Designing a small binder for a Rickettsieae nucleotidyltransferase subunit

A phenylalanine on a helix, with an aspartate and an arginine one turn away, is the landmark of this site. It belongs to our target, the substrate-binding subunit of an HI0074 family nucleotidyltransferase from Rickettsieae. Every structure here is computed, and each effect on binding is a prediction model's judgement of the interface, with nothing measured.

The target sequence: MKDPKIELGFLKLSRALISLEDIAFKPQQEDRSNIDASIQRFEFTIELFWKLLRVILESKGVAVQYPKDVLREAFKGHLIDHEQEWLKMLLDRNVTSHTYDEQLADRIYNNIKSYIPILRSTFDRLNFIKDSII

The starting design, a 92-residue minibinder: SDDEVDNSPEARAALEAMIEAALNGDTEAKASAARRYLRATGRTRLSPESAAKVVRSVPRSYRGTVAASLYKLLKKTRNGEEFKRAFVEVLQ

This is the structural model for those sequences.
């Protein structure tokens, strides 16, 4: 089971998730620049994540195009848990594309910190079982 | 028997610390807690079955990261492939 698209997707997502974890959980000194970097890396991580799920679903004969549909099919197929949390992540990703407000950015940054454990455990599970699900 | 989940205070505390570190996104604390867990259980001869039971015992949302954290250390052992298979089965 060596689909090059899926293997590349896991590699890219692994690097993106590490990068997000590195910036979001740095020791808190007074540096607001972590907020902007965390939001940007979150957006990229979410994009890589749902695209990886889409490619996995395609390998199983499930063709879906839009991120919400991908997440719903991934939940039905037991690739992810916490469907509602994943939908919240998509909403926050969409809002951050238009974020000009420091209070909104602060709220989304705090949400991102609560999402990272879900992202990490989901990635770790999928990566661990990838040979048996593809 | 050594196949049962280790309930020592040290092993339980380390497992809880691993979950808490995962919740806080603290990668180094998670790795440290995984090392503590294996030290606390290593003298009781942690089997692949027992390790899988431990992973099953954590809340579902943390099983992936707990399994991955333990496997980073267990893959180097003679039974590494057996641990991997046991964790794959629990995580499916």
């Amino acid at each position: 089971m060596k689909d090059p698209k899926i293997e590349l997707g896991f590699l890219k997502l692994s690097r993106a998730l590490i990068s997000l974890e590195d910036i979001a959980f740095k020791p808190q000194q007074e540096d607001r620049s972590n907020i902007d970097a965390s939001i940007q890396r979150f957006e990229f991580t979410i994009e890589l994540f749902w695209k990886l799920l889409r490619v996995i679903l395609e390998s199983k004969g499930v063709a879906v195009q839009y991120p919400k549909d991908v997440l719903r099919e991934a939940f039905k197929g037991h690739l992810i848990d916490h469907e509602q949390e994943w939908l919240k992540m998509l909403l926050d990703r969409n809002v951050t594309s238009h974020t000009y407000d420091e209070q909104l950015a602060d709220r989304i940054y705090n949400n991102i910190k609560s999402y990272i454990p879900i992202l990490r455990s989901t990635f770790d599970r999928l990566n661990f079982i990838k040979d048996s699900i593809i | 028997s050594d196949d049962e989940v280790d309930n020592s205070p040290e092993a339980r505390a380390a497992l809880e610390a691993m979950i808490e570190a995962a919740l806080n996104g603290d990668t180094e604390a998670k790795a440290s807690a995984a090392r503590r867990y294996l030290r606390a259980t290593g003298r009781t001869r942690l089997s692949p079955e027992s390790a899988a039971k431990v992973v099953r015992s954590v809340p579902r949302s943390y099983r992936g990261t707990v399994a991955a954290s333990l496997y980073k250390l267990l893959k180097k052992t003679r039974n590494g492939e057996e641990f991997k298979r046991a964790f794959v089965e629990v995580l499916q």

That landmark is target F128, and at the outset the binder's helices 4 and 5 meet it through Y71, K84, F87, V88 and L91. Further along the same target helix, S121 makes backbone hydrogen bonds with binder S61, G64 and T65, while binder R60 reaches D81 on a target loop. Each step mutates the binder and is compared with the current lead, the best design up to that point.

1. What happens with L91F, near the end of helix 5? The design scores far below the starting one. Binder L91 packs against target R125 and F128 and makes a backbone hydrogen bond with R125, whereas the mutant cannot be placed on the target with confidence. A rigid ring may not fit where the branched leucine does, though there are no reliable new contacts to confirm it. Leucine stays.

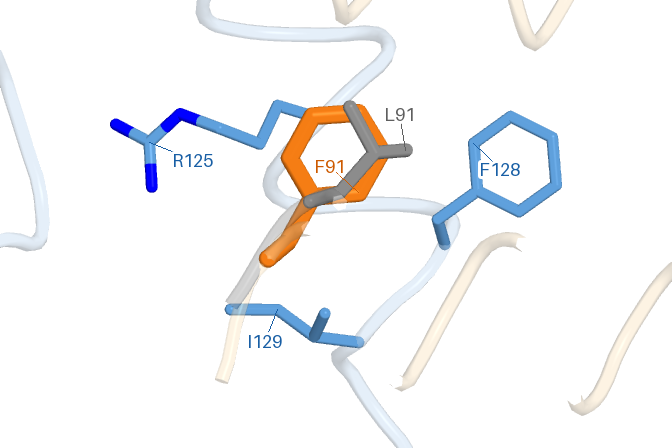
L91F beside target R125, F128 and I129, with the old side chain gray, the new one orange and target residues blue. In every panel, a dashed line is a polar contact in that particular model; the discussion ignores those that don't recur across predictions.

2. How does G25F fare, in the loop after helix 1? It is inferior by the score, and by a wide margin. Binder G25 only grazes the target's F25, and with the mutation the model finds no dependable binding arrangement. Glycine takes up little room and allows backbone angles that other residues resist, so the loop may need either property.

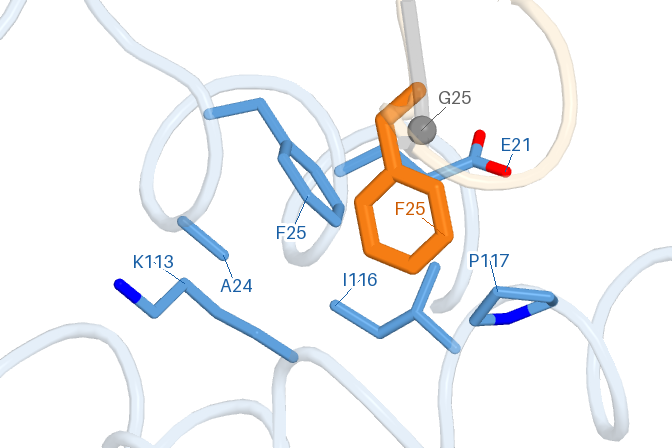
G25F, overlaid on the earlier design's pose, near target E21, F25, I116 and P117.

3. What does T65S, the removal of a methyl group in helix 4, do? The modelled interface improves. Serine keeps threonine's packing and backbone hydrogen bond with target S121 but gives up the hydrogen bond to target D124. Elsewhere, binder Y62 comes to rest on target P117 and binder A67 on target F128, binder V88 loses target I129, and binder K30 moves away from the like charge of target R120. The smaller side chain perhaps lets the helix settle more comfortably. T65S joins the current lead.

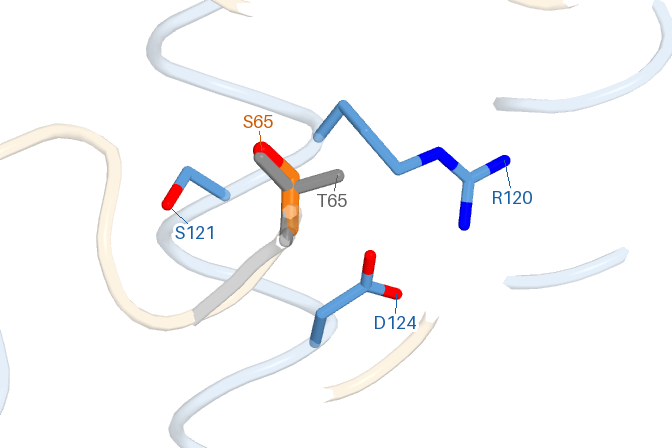
T65S with target R120, S121 and D124.

4. And K84L, in helix 5? This design is predicted to bind much more weakly. In the current lead, binder K84 just brushes target F128, and with leucine no trustworthy complex emerges. A hydrophobic residue would seem a natural neighbour for a ring, and so light a contact does not explain so large a loss. Lysine is kept.

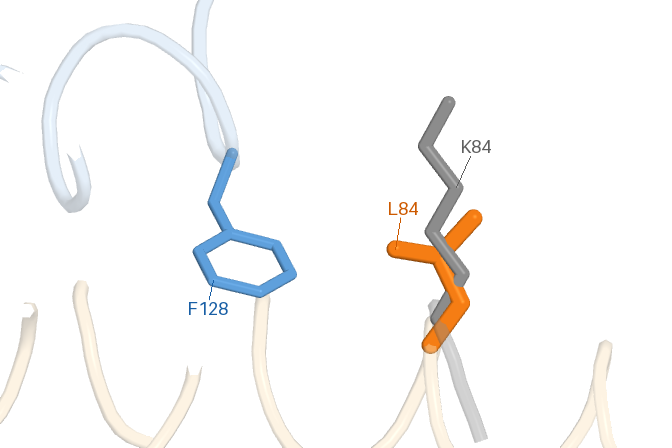
K84L next to target F128.

5. What comes of A68N, in helix 4? It scores below the current lead. Asparagine packs on target D124 just as alanine does, with no added hydrogen bond, and neighbouring binder A67 loses its contact with target F128. The larger side chain may hold the helix slightly away, and asparagine is also a poorer helix former.

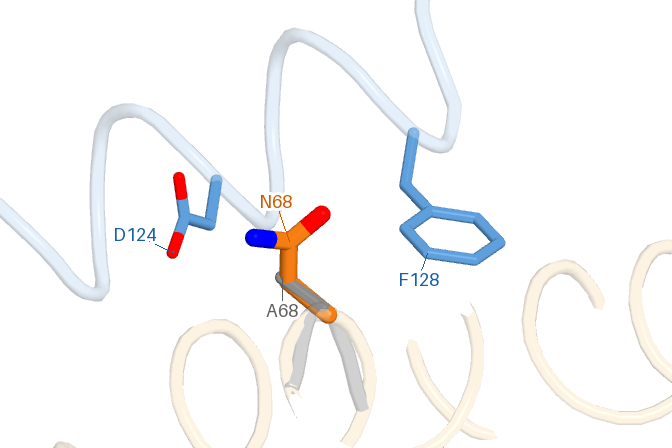
A68N with target D124 and F128.

6. What about A67G, one position earlier? The modelled interface deteriorates. The methyl group of binder A67 lies against target F128, while glycine makes no lasting contact, and binder L91 also stops packing on target R125. Even this small hydrophobic patch appears useful, and glycine may loosen the helix as well. Both alanines remain.

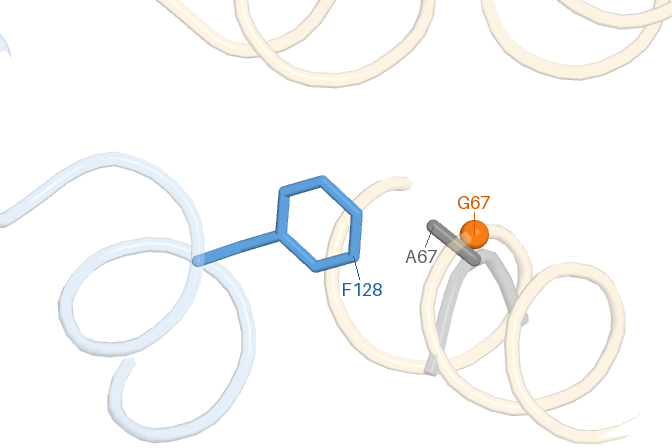
A67G beside target F128.

7. How does G25F behave on a design that carries T65S? It scores far below the current lead. This time there are contacts to inspect: glycine lightly touches target F25 and P117, while phenylalanine packs on target E21, F25, I116 and R120. More contact evidently need not mean a better design. The cost may lie in straining the loop or making room for the ring.

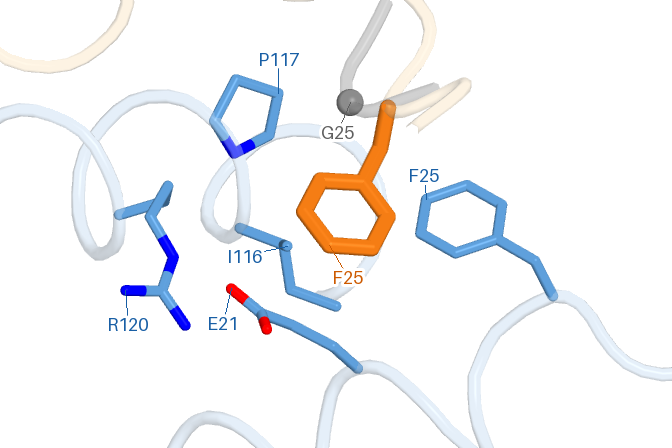
G25F among target E21, F25, I116, P117 and R120.

8. What is the effect of L23K, near the end of helix 1? The mutant is predicted to bind more tightly. Leucine and lysine alike only skim target P117, so the contacts offer no explanation. A charged side chain may simply suit a partly exposed position better than a hydrophobic one. L23K is carried forward.

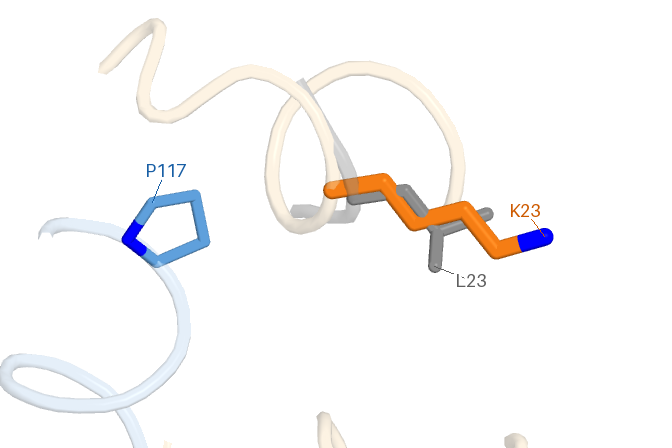
L23K near target P117.

9. Where does D26E + R63Y + F87M leave us? The combination is far inferior by the score. Binder loop position 26 has no steady target contact with either acid, and position 63 in helix 4 only grazes target S121 either way. In helix 5, methionine packs on target F128 as phenylalanine did. Binder K84 gains packing on that ring, while binder R60 loses target D81. Trading a flat ring for a flexible chain could matter, but the three mutations cannot be separated here, and none is kept.

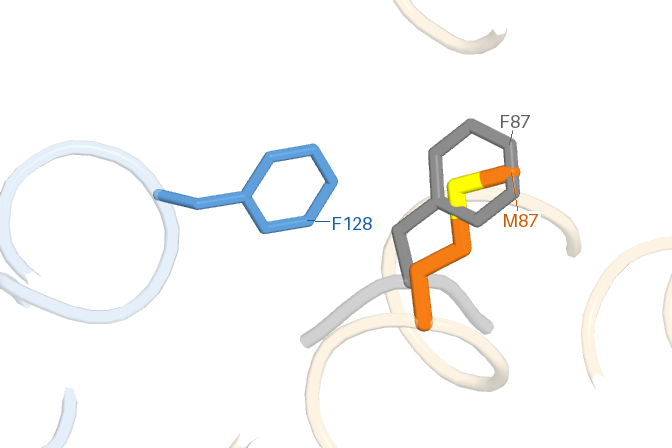
F87M against target F128.

10. Does Q92L, at the binder's last residue, make a difference? It scores about level with the current lead. Glutamine hydrogen bonds to target S132, whereas leucine packs on target I129 and S132 and makes a backbone hydrogen bond with target R125. Polar and hydrophobic contacts seem to be a fair exchange at this edge of the site. Glutamine stays.

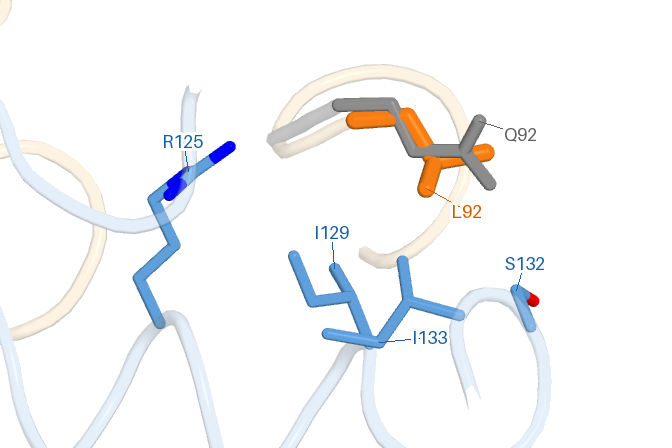
Q92L with target R125, I129, S132 and I133.

11. What does R63F do on its own? The modelled interface deteriorates sharply. Both side chains make only glancing contact with target S121, but binder A67 loses its packing on target F128 as binder K84 gains it. The effect therefore looks indirect, perhaps a shift in how helix 4 sits. Tyrosine at this position may have contributed similarly in step 9, though that is an inference.

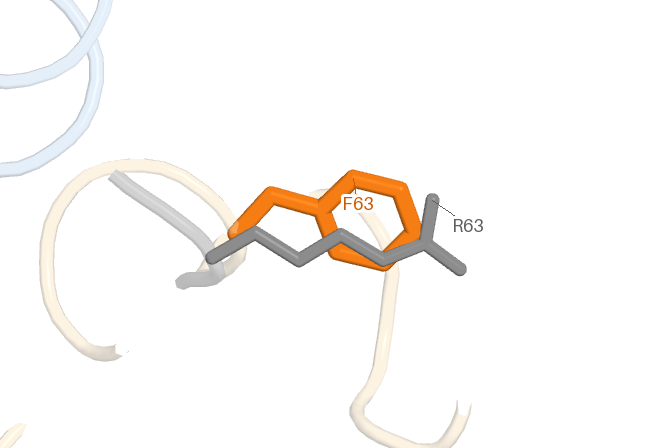
R63F, with no target residue near enough to be drawn.

12. How does N24S + T27R + Y71F turn out? It is superior by the score. Binder position 24, in helix 1, brushes target F25 and P117 before and after, and position 71, in helix 4, still packs on target F128 without its hydroxyl. The clearest change is in helix 2, where T27 hardly reaches target E21 but arginine forms salt bridges with target E21 and D22. Binder K30 is also near target R120 again. A long, positive side chain suits that acidic patch, although no variant isolates its contribution. All three mutations enter the current lead.

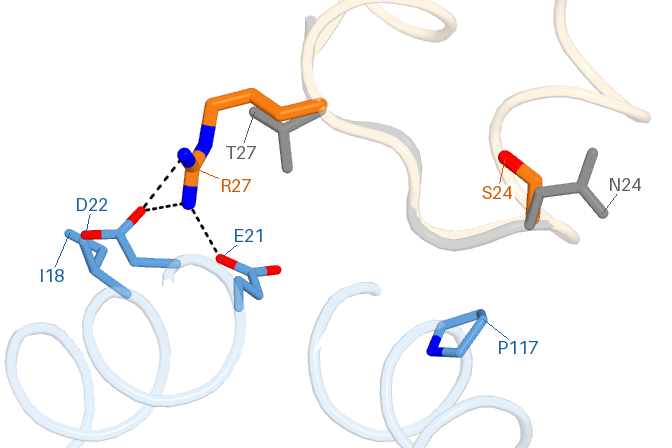
T27R and N24S with target I18, E21, D22 and P117.

13. What happens when the loop takes G25Q? The design is predicted to bind more weakly. Glutamine packs on target F25, I116, P117 and R120, where glycine only grazes target F25 and P117. A flexible polar residue thus costs something too, as the aromatic one did. That suggests the loop depends on glycine's smallness or backbone freedom.

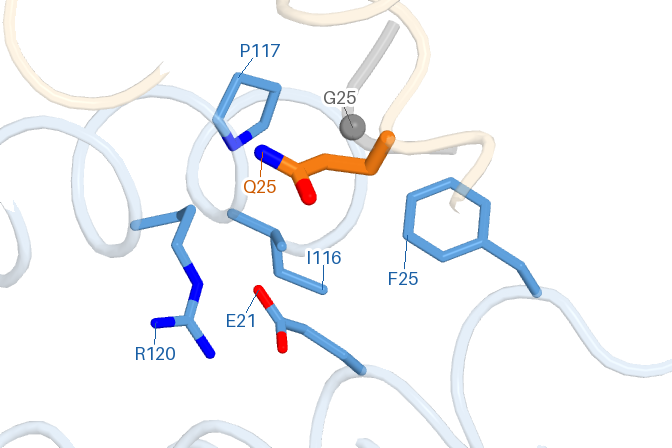
G25Q among target E21, F25, I116, P117 and R120.

14. What should we expect from K30A + F71S + Q92W? It scores far below the current lead. Alanine in helix 2 removes the like charge beside target R120 and makes no steady contact. Serine still touches target F128, though with much less surface than a ring offers. Tryptophan trades the hydrogen bond to target S132 for packing on target I129, S132 and I133 and a backbone hydrogen bond with target R125, and binder R27 gains packing on target E21. Losing the ring at position 71 is a plausible cause, but any of the three could be responsible.

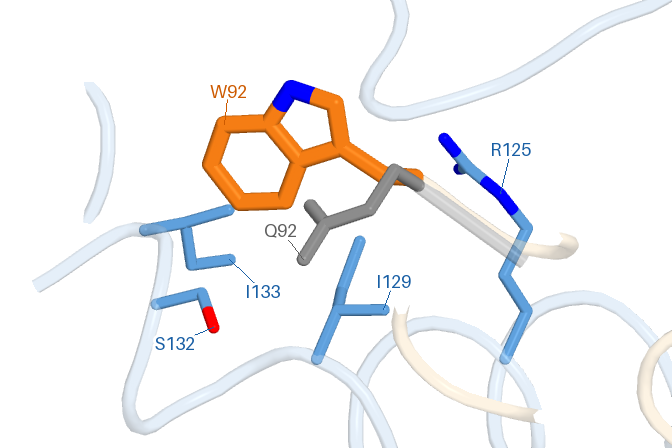
Q92W with target R125, I129, S132 and I133.

15. And what of K30F + Y62H + L91Y? Predicted binding is much weaker. In the current lead, binder K30 lies near target R120, loop residue Y62 skims target P117, I118 and S121, and L91 packs on target R125 and F128. The mutant yields no reliable placement to compare with these. The ring at position 91 recalls step 1, though the other two mutations may share the blame.

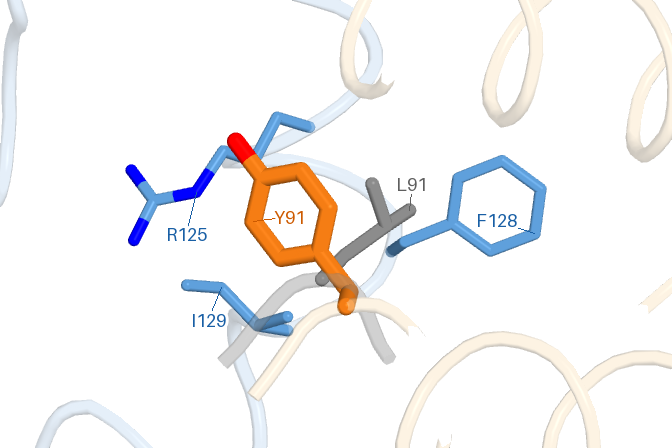
L91Y, overlaid on the earlier design's pose, beside target R125, F128 and I129.

16. How does R60N + Y62E + V88I compare? It is inferior by the score. In the binder's loop, asparagine hydrogen bonds to target D81 where arginine packed against it, and glutamate grazes only target S121, dropping tyrosine's light contact with target P117 and I118. In helix 5, valine packs on target F128 and I129 in the current lead, but isoleucine keeps only F128. Lost hydrophobic contact and a more negative loop near target D81 are both possible causes, and these mutations are set aside.

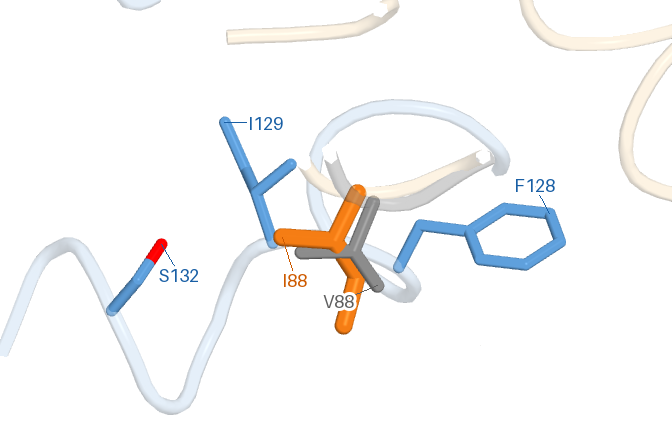
V88I with target F128, I129 and S132.

The best design overall is the one from step 12, carrying L23K + N24S + T27R + T65S + Y71F. It scores far above the starting design, and its interface is predicted with confidence.

Its sequence: SDDEVDNSPEARAALEAMIEAAKSGDREAKASAARRYLRATGRTRLSPESAAKVVRSVPRSYRGSVAASLFKLLKKTRNGEEFKRAFVEVLQ

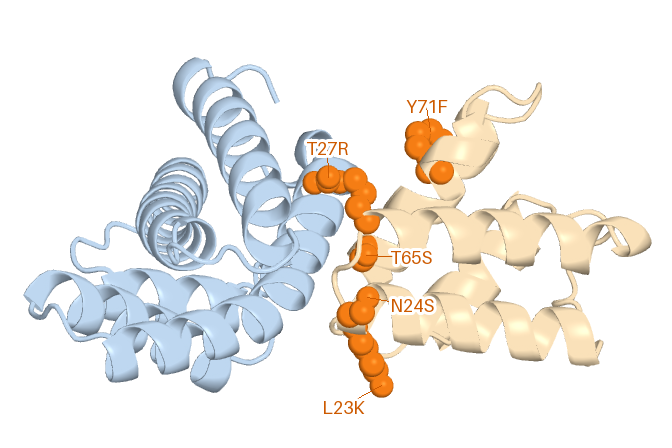
The final complex, with the target pale blue, the binder pale orange and side chains that differ from the start as orange spheres.

So what does this target want? The predictions favor a hydrophobic cradle for target F128, built from binder A67, F71, F87, V88 and L91, with L91 also resting on target R125. They favor small residues where helix 4 crosses target S121 and D124, namely G64, S65 and A68, with binder S61 hydrogen bonding to target H82 and S121. Around this core, the best model places binder R27 against target E21 and D22 and binder R60 against target D81, although neither is tested alone. Lysine is preferred to leucine at binder position 23, and position 92 accepts glutamine or leucine.

The predictions argue against rings at binder positions 63 and 91, glycine at 67, asparagine at 68, leucine at 84, and replacing G25 with a larger residue. They favor keeping G25, R63 and K84 even though these scarcely touch the target, so a lightly engaged position should not be assumed free to change.